# Fitting a nanobody to a mixed polar and hydrophobic site on a HesB protein

This site poses a problem of mixed chemistry. A polar N-terminal segment runs beside hydrophobic side chains and a helical region bearing lysine and histidine, so a binder must cover greasy surface without stranding charges or hydrogen-bonding groups. The target is a HesB family protein from Coxiellaceae, and the binder is a nanobody.

Target sequence: MTQAETIIEFTKAAYTHIQSLIKKRTEHSFFRLSIKKTGCSGYMYQPEIVENPKENDVLMKTAIGLSVAIDPKCLHMIKGTVVDYVKKDLGQYQLHFNNPNAIGACGCGESFHLKEE

Starting nanobody: QVQLQESGGGLVQAGGSLRLSCAASRSLDSIVVLNWYRQPPGMQRELVATIYRGGSTEYADSVKGRFTISRDRARNTVYLQMNSLKPEDTGVYYCNALEINVLKMTLSDYWGQGTQVTVSS

Backbone model:
């Protein structure tokens, strides 16, 4: 009945960037993803590099070796997200979250609203 | 696959109590999040209570102090103790479990079929 869905994927560009940040900290650090509520119905992605995941975090490792910690509060909201590292119009690069559950994302991809269920 | 079956719903007077049970078809040890949702008449399903694998809990503001989520690992069962019930608590209550496969990086999302709770004034 219930089908398993991919939680999160990373492009080569995103992986390369995140791994470089991890190596600058400690090699055992995690890419941690959580969300922050903004206003009544908006959300913001909170990516960070942490040495110690939080108690309830879901811990996993990608096939190419990236250590990931996900705040379980956001699993439903972010499932199916592809994380990319993209060049903006002004030449700077930033993480971009391509989230199939989101509508109304800002042009920078930092905030989003959930589709109605 | 995990099958979830709710029970314990029924008709109760305002101010009364009910305990909902959610029996799982196998061990809950691989489940990272267990939720109770409810769907009031004519409204969308809303989250009521959460218990995480590590044991911490969270509640919707509307039920804090009145509802308690818990689990019995030996019986593979999750409970929702509902006290001081109000007519606004009327709805179908659903058990929900999130299971991850860390090697495949996948999420499985299991739902029970629901149990009706009706609170009369």
């Amino acid at each position: 009945m219930t089908q398993a869905e991919t939680i999160i994927e990373f492009t080569k560009a995103a992986y390369t960037h995140i791994q470089s940040l991890i190596k600058k900290r400690t090699e055992h650090s995690f890419f941690r993803l959580s969300i922050k509520k903004t206003g009544c119905s908006g959300y913001m992605y909170q990516p960070e590099i942490v040495e110690n995941p939080k108690e309830n975090d879901v811990l996993m490792k990608t096939a190419i070796g990236l250590s990931v910690a996900i705040d379980p509060k956001c699993l439903h909201m972010i499932k199916g997200t592809v994380v990319d590292y993209v060049k903006k119009d002004l030449g700077q690069y930033q993480l971009h979250f391509n989230n199939p559950n989101a509508i109304g994302a800002c042009g920078c991809g930092e905030s989003f609203h959930l589709k109605e269920e | 696959q995990v099958q979830l079956q709710e029970s314990g719903g029924g008709l109760v007077q305002a101010g009364g109590s009910l305990r909902l049970s959610c029996a799982a078809s196998r061990s809950l040890d691989s489940i990272v999040v267990l939720n109770w949702y409810r769907q009031p008449p004519g409204m969308q399903r809303e989250l009521v209570a959460t218990i995480y694998r590590g044991g911490s809990t969270e509640y919707a503001d509307s039920v804090k102090g009145r509802f308690t989520i818990s689990r019995d690992r030996a019986r593979n069962t999750v409970y929702l103790q509902m006290n001081s019930l109000k007519p606004e608590d009327t709805g179908v209550y659903y058990c929900n479990a999130l299971e991850i496969n860390v090697l495949k990086m996948t999420l499985s999302d299991y739902w029970g079929q629901g149990t009706q709770v009706t609170v009369s004034s």

The structures are computer models, and every effect on binding is predicted from them rather than measured. Numbering runs sequentially along each chain, without an antibody scheme.

Initially, the nanobody's CDR3 forms backbone hydrogen bonds with target Glu5 and Ile7, while its CDR2 sits by target Asn56, Pro72 and Lys73. Each candidate is built from and compared with the baseline, the best design so far. All substitutions are in the nanobody.

## 1. Positions 33, 58 and 110

Changing Val33 to Pro, Glu58 to Phe and Tyr110 to Leu is expected to reduce affinity sharply. No reliable pose emerges. Phe cannot keep the salt bridge from CDR2 Glu58 to target Lys73, Leu removes the ring resting on target Thr2, and proline may distort CDR1. Any of these could be responsible.

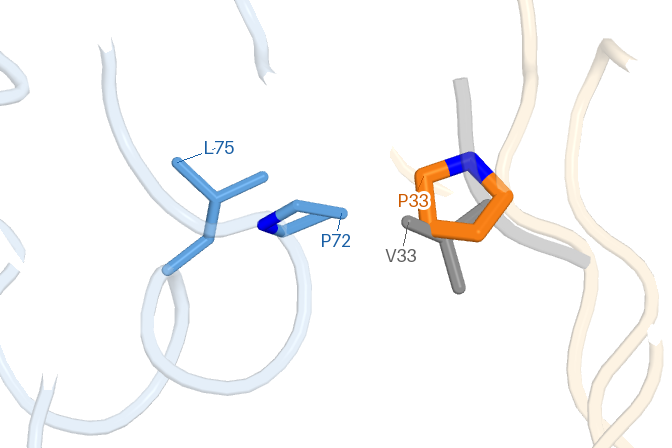
Val33 to Pro near target Pro72 and Leu75, overlaid on the baseline pose, with the old side chain gray, the new one orange and target residues blue. Here and below, any dashes link polar atoms that lie close in one sampled model; some don't hold up in repeat predictions, and the text doesn't count them.

## 2. Positions 54, 98 and 105

With Gly54 to Ser, Leu98 to Phe and Met105 to Arg, predicted affinity is essentially unchanged. Ser54 adds a hydrogen bond to target Asn56, and Phe98 covers target Leu75 and His76 as Leu did. Arg105 keeps the backbone bond to target Ile7 but gives up methionine's contact with target Met60 and Thr62. These effects may cancel, and the baseline stays.

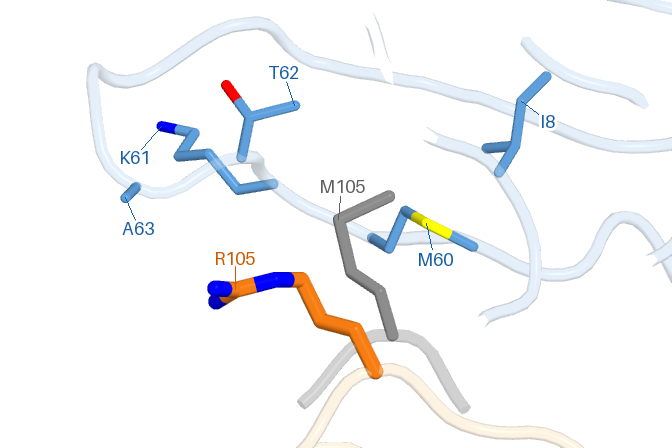
Met105 to Arg beside target Met60, Lys61 and Thr62.

## 3. Positions 100 and 108

Ile100 to Arg with Ser108 to Glu gives a large predicted loss. The complex cannot be modelled with confidence. In the baseline, CDR3 Ile100 lies against target Ile7 and Val58, a hydrophobic spot that probably suits a charge poorly. Ser108 only grazes the target, but the effect of Glu there cannot be separated out.

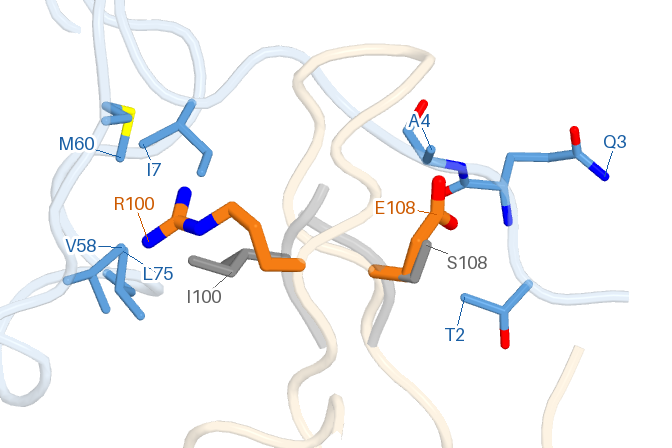
Ile100 to Arg and Ser108 to Glu, overlaid on the baseline pose, with target Thr2, Ala4, Ile7 and Val58.

## 4. Positions 107 and 108

The candidate carrying Leu107 to Tyr and Ser108 to Gly is predicted to bind far more weakly. Its placement is uncertain. Leu107 normally nestles among target Ile7, Leu75 and Lys79, where a tyrosine hydroxyl might lack a partner. Glycine could also loosen this stretch of CDR3, whose backbone bonds to target Glu5.

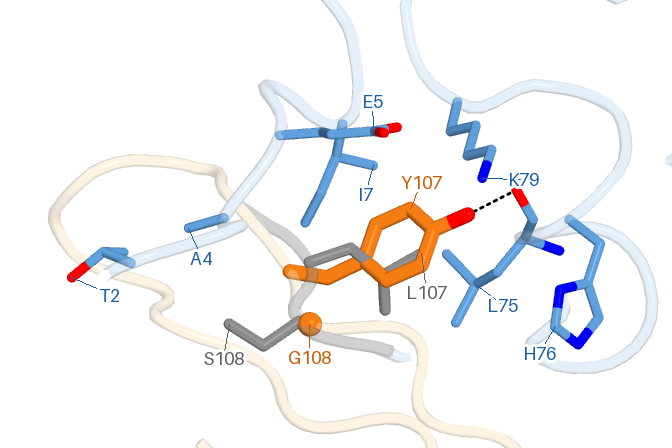
Leu107 to Tyr and Ser108 to Gly near target Glu5, Ile7, Leu75 and Lys79.

## 5. Position 52

Tyr52 to Trp is expected to reduce affinity greatly. The CDR2 tyrosine lies against target Asn56 and Pro72, whereas the tryptophan version finds no dependable pose. Aromatic rings often pair well with proline, but the larger indole may not fit this space.

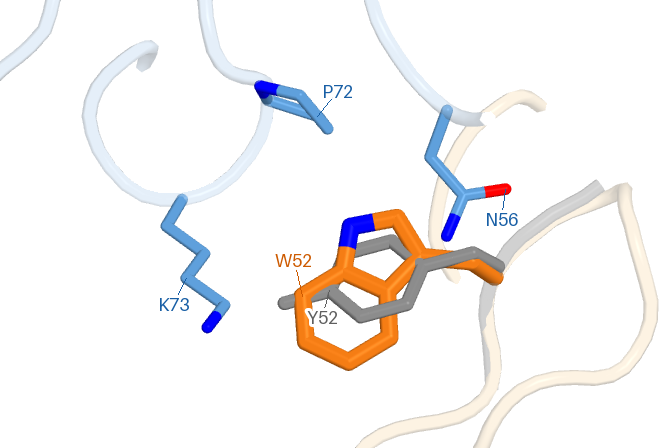
Tyr52 to Trp beside target Asn56, Pro72 and Lys73.

## 6. Position 108

Ser108 to Tyr produces a predicted gain. Where serine only brushed target Thr2 and Ala4, the ring lies along Thr2, Gln3 and Ala4, plausibly supplying surface that the short side chain could not. Nanobody Tyr37 and Asn96 also engage target His76, although nanobody Asp109 comes near the like-charged target Glu5. This becomes the baseline.

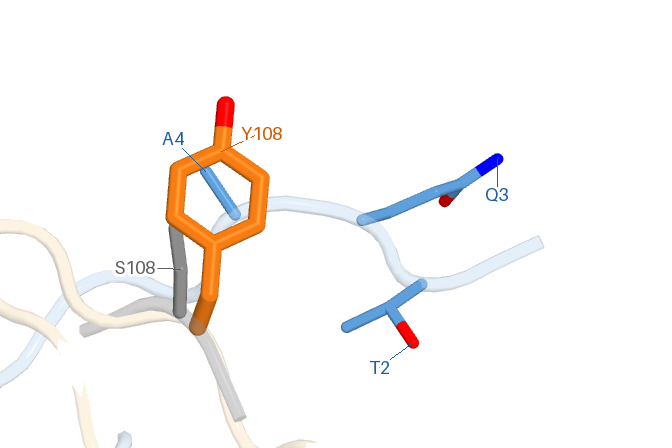
Ser108 to Tyr alongside target Thr2, Gln3 and Ala4.

## 7. Positions 32, 98 and 108

Together, Val32 to Pro, Leu98 to Met and Tyr108 to Arg are expected to enhance affinity. Arg108 keeps contact with target Thr2 and Ala4 and adds a hydrogen bond to the Thr2 backbone. Met98 covers the same target residues as Leu, while Pro32 gives up a marginal touch on target Val58.

Elsewhere, nanobody Ile100 shifts from target Ile7 to Leu75, nanobody Leu47 meets target Lys73, and nanobody Asp109 leaves target Glu5 and rests against His76. The new bond and relieved repulsion could both help, but no substitution is isolated. All three enter the baseline.

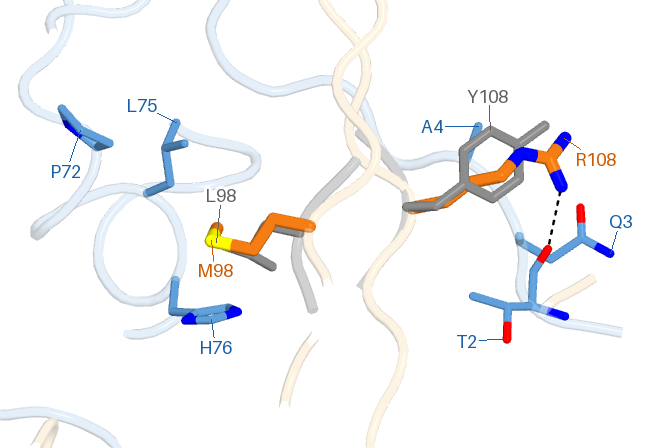
Tyr108 to Arg and Leu98 to Met with target Thr2, Ala4, Leu75 and His76.

## 8. Positions 33, 52 and 102

A large predicted loss follows Val33 to Ile, Tyr52 to Leu and Val102 to Asp. The modelling settles on no convincing arrangement. Asp puts a charge where CDR3 Val102 touched the hydrophobic target Met60, and Leu removes the ring beside target Pro72. Both are plausible causes, and the added bulk at 33 may contribute.

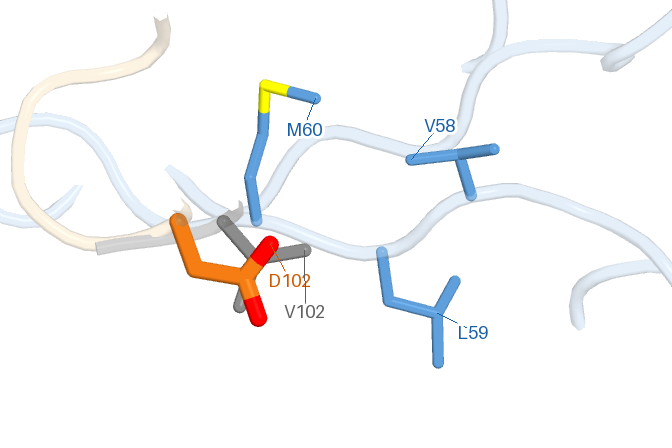
Val102 to Asp near target Val58, Leu59 and Met60.

## 9. Positions 98 and 107

With Met98 to Leu and Leu107 to Phe, the nanobody is predicted to bind more tightly. Phe107 preserves the backbone bond to target Glu5 and the contacts with Ile7 and Lys79, and now also presses against Glu5 and Leu75. The restored Leu98 keeps target His76 but no longer reaches Leu75, and nanobody Asp109 loses its salt bridge to target Lys79.

Fuller hydrophobic packing by the ring is a reasonable explanation, though the substitutions are tested only as a pair. Both join the baseline.

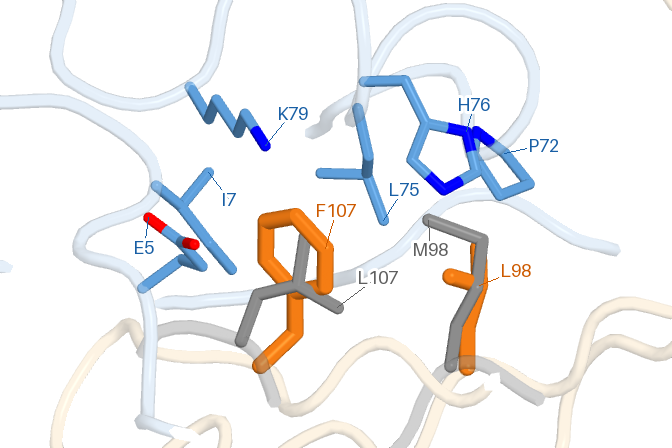
Leu107 to Phe and Met98 to Leu among target Glu5, Ile7, Leu75, His76 and Lys79.

## 10. Positions 107, 108 and 110

Combining Phe107 to Leu, Arg108 to Asn and Tyr110 to Asp is expected to reduce affinity severely. No trustworthy pose results. Leu107 worked in earlier baselines, so suspicion falls more on the other two, which replace large side chains lying against target Thr2 with short polar ones.

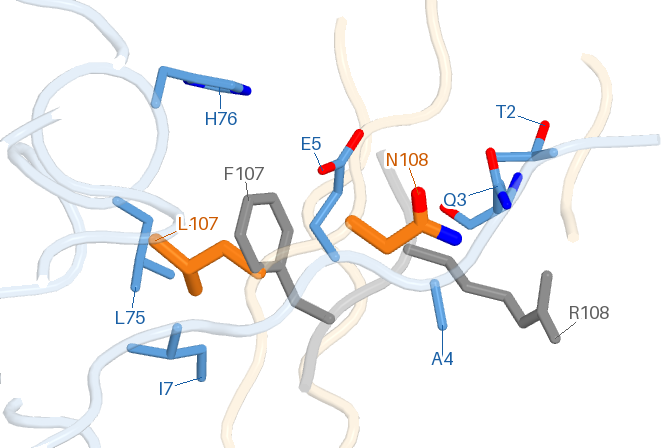
Phe107 to Leu and Arg108 to Asn, overlaid on the baseline pose, with target Thr2, Ala4, Ile7 and Leu75.

## 11. Position 107

On its own, Phe107 to Thr causes a large predicted loss. Threonine retains the backbone bond to target Glu5 and still touches Ile7 and Lys79, but loses the packing against Glu5 and Leu75. Nanobody Asp109 regains its salt bridge to target Lys79 while again approaching Glu5. A small, partly polar side chain apparently leaves this patch underfilled, and the salt bridge does not compensate.

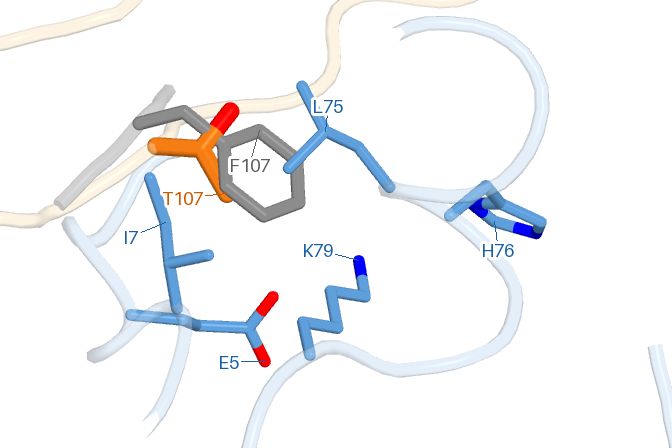
Phe107 to Thr among target Glu5, Ile7, Leu75 and Lys79.

## 12. Positions 52 and 56

Tyr52 to Phe plus Ser56 to Gly is predicted to bind more weakly. Phe52 maintains tyrosine's contacts with target Asn56 and Pro72, but Gly56 loses serine's hydrogen bond to Asn56. That bond is the most visible difference, although the missing tyrosine hydroxyl or a more flexible CDR2 could also matter.

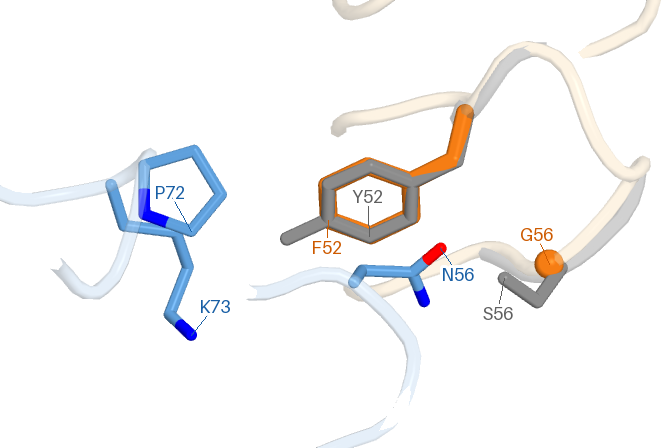
Tyr52 to Phe and Ser56 to Gly beside target Asn56, Pro72 and Lys73.

## 13. Positions 102, 105 and 107

For Val102 to Tyr, Met105 to Ile and Phe107 to Tyr, the predicted loss is large. The binding mode is left unresolved. The first two reshape the side chains covering target Met60, and the third adds a hydroxyl near target Ile7 and Leu75. Tyr107 also accompanied a large loss in candidate 4, though it is never tested alone.

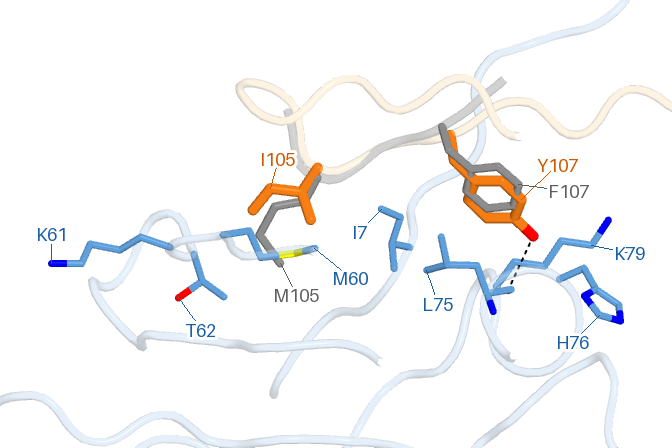
Phe107 to Tyr and Met105 to Ile with target Ile7, Met60, Thr62 and Leu75.

## 14. Positions 52 and 109

Pairing Tyr52 to Trp with Asp109 to Tyr is expected to reduce affinity markedly. There is no credible model of the complex. Asp109 had hydrogen-bonded to target His76, which a bulky ring might disrupt. However, Trp52 alone had a similar effect in candidate 5, so this says little about Tyr109.

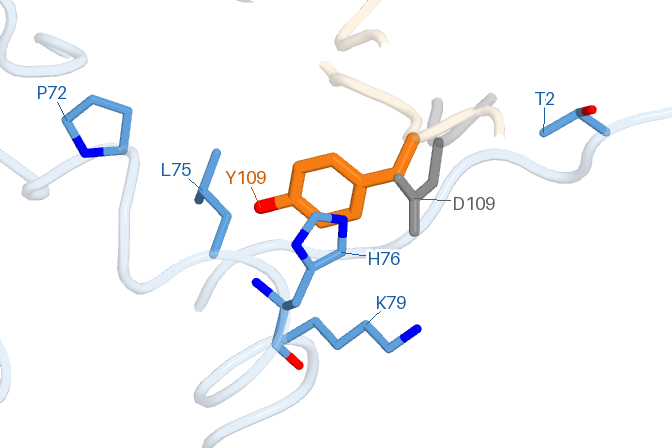
Asp109 to Tyr, overlaid on the baseline pose, near target Thr2, His76 and Lys79.

## 15. Positions 108 and 109

Arg108 to Ser and Asp109 to Glu yield a predicted loss. Serine gives up the hydrogen bond to the target's Thr2 backbone and only skims that segment. Glu109 holds on to target His76 and forms a salt bridge with Lys79, but nanobody Tyr37 and Leu98 lose contact with His76. The new ion pair seems insufficient to offset these losses.

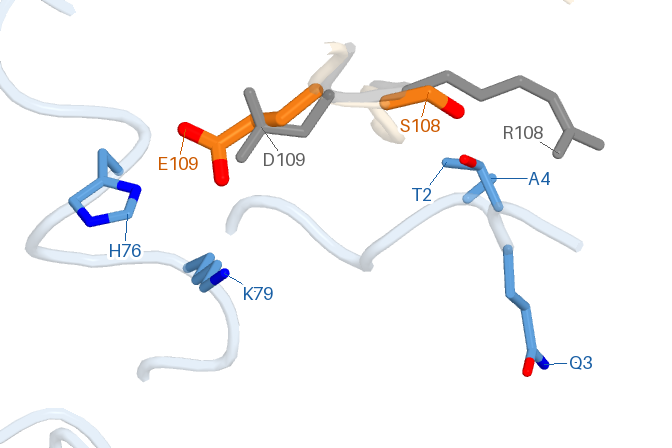
Asp109 to Glu and Arg108 to Ser with target Thr2, Ala4, His76 and Lys79.

## 16. Positions 107 and 109

With Phe107 to Lys and Asp109 to Tyr, binding is predicted to be much weaker. The nanobody cannot be placed reliably. Lysine would bring a positive charge to target Ile7 and Leu75, close to the like-charged Lys79, while tyrosine removes the carboxylate beside target His76. Either could be damaging.

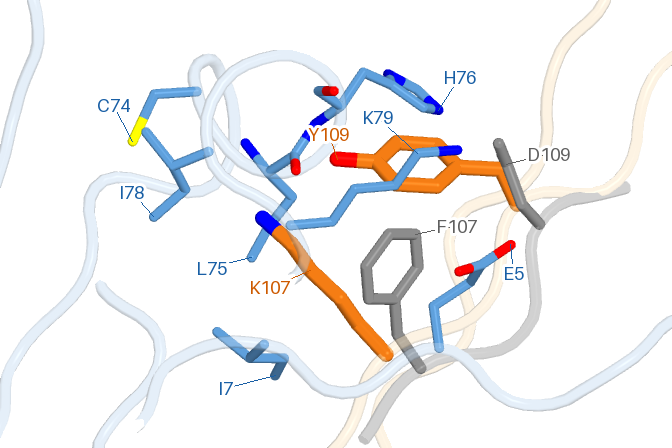
Phe107 to Lys and Asp109 to Tyr, overlaid on the baseline pose, near target Ile7, Leu75, His76 and Lys79.

## What the predictions favor

The best design is candidate 9, which has a confidently modelled interface and is predicted to bind far more tightly than the start. Its net substitutions are Val32 to Pro, Leu107 to Phe and Ser108 to Arg.

Final nanobody: QVQLQESGGGLVQAGGSLRLSCAASRSLDSIPVLNWYRQPPGMQRELVATIYRGGSTEYADSVKGRFTISRDRARNTVYLQMNSLKPEDTGVYYCNALEINVLKMTFRDYWGQGTQVTVSS

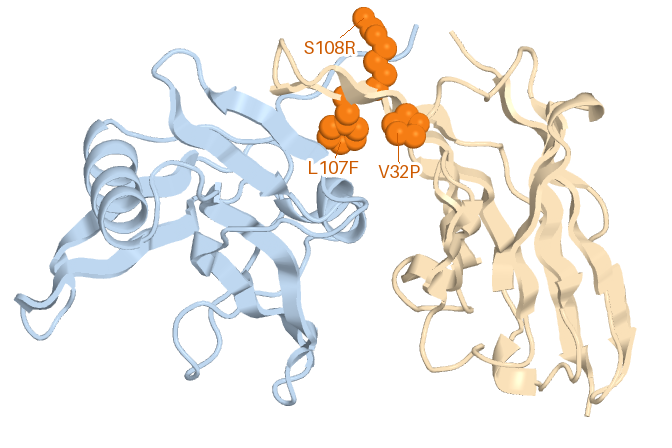
The final complex, with the target pale blue, the nanobody pale orange and side chains that differ from the start as orange spheres.

The predictions favor a CDR3 whose residues 105 and 107 pair with the target backbone at Ile7 and Glu5. Position 107 appears to need a large nonpolar side chain against target Ile7, Leu75 and Lys79: Phe features in the best design, Leu is workable and Thr is poor. At 108, they favor a side chain long enough to lie along target Thr2 and Ala4, such as Tyr or Arg.

Around that core, the best model has hydrophobic nanobody residues at 100, 102 and 105 covering target Val58, Leu75 and Met60, with nanobody Tyr37, Leu98 and Asp109 surrounding target His76. In CDR2, the predictions favor keeping Tyr52 against target Pro72 and Ser56 bonded to target Asn56, while Glu58 pairs with target Lys73.

The clearest things to avoid are Trp at 52 and Thr at 107, each tested alone. Charges at 100, 102 or 107, and Tyr at 107, are suspect on evidence from combinations only. A salt bridge to target Lys79 does not appear worth having at the expense of packing.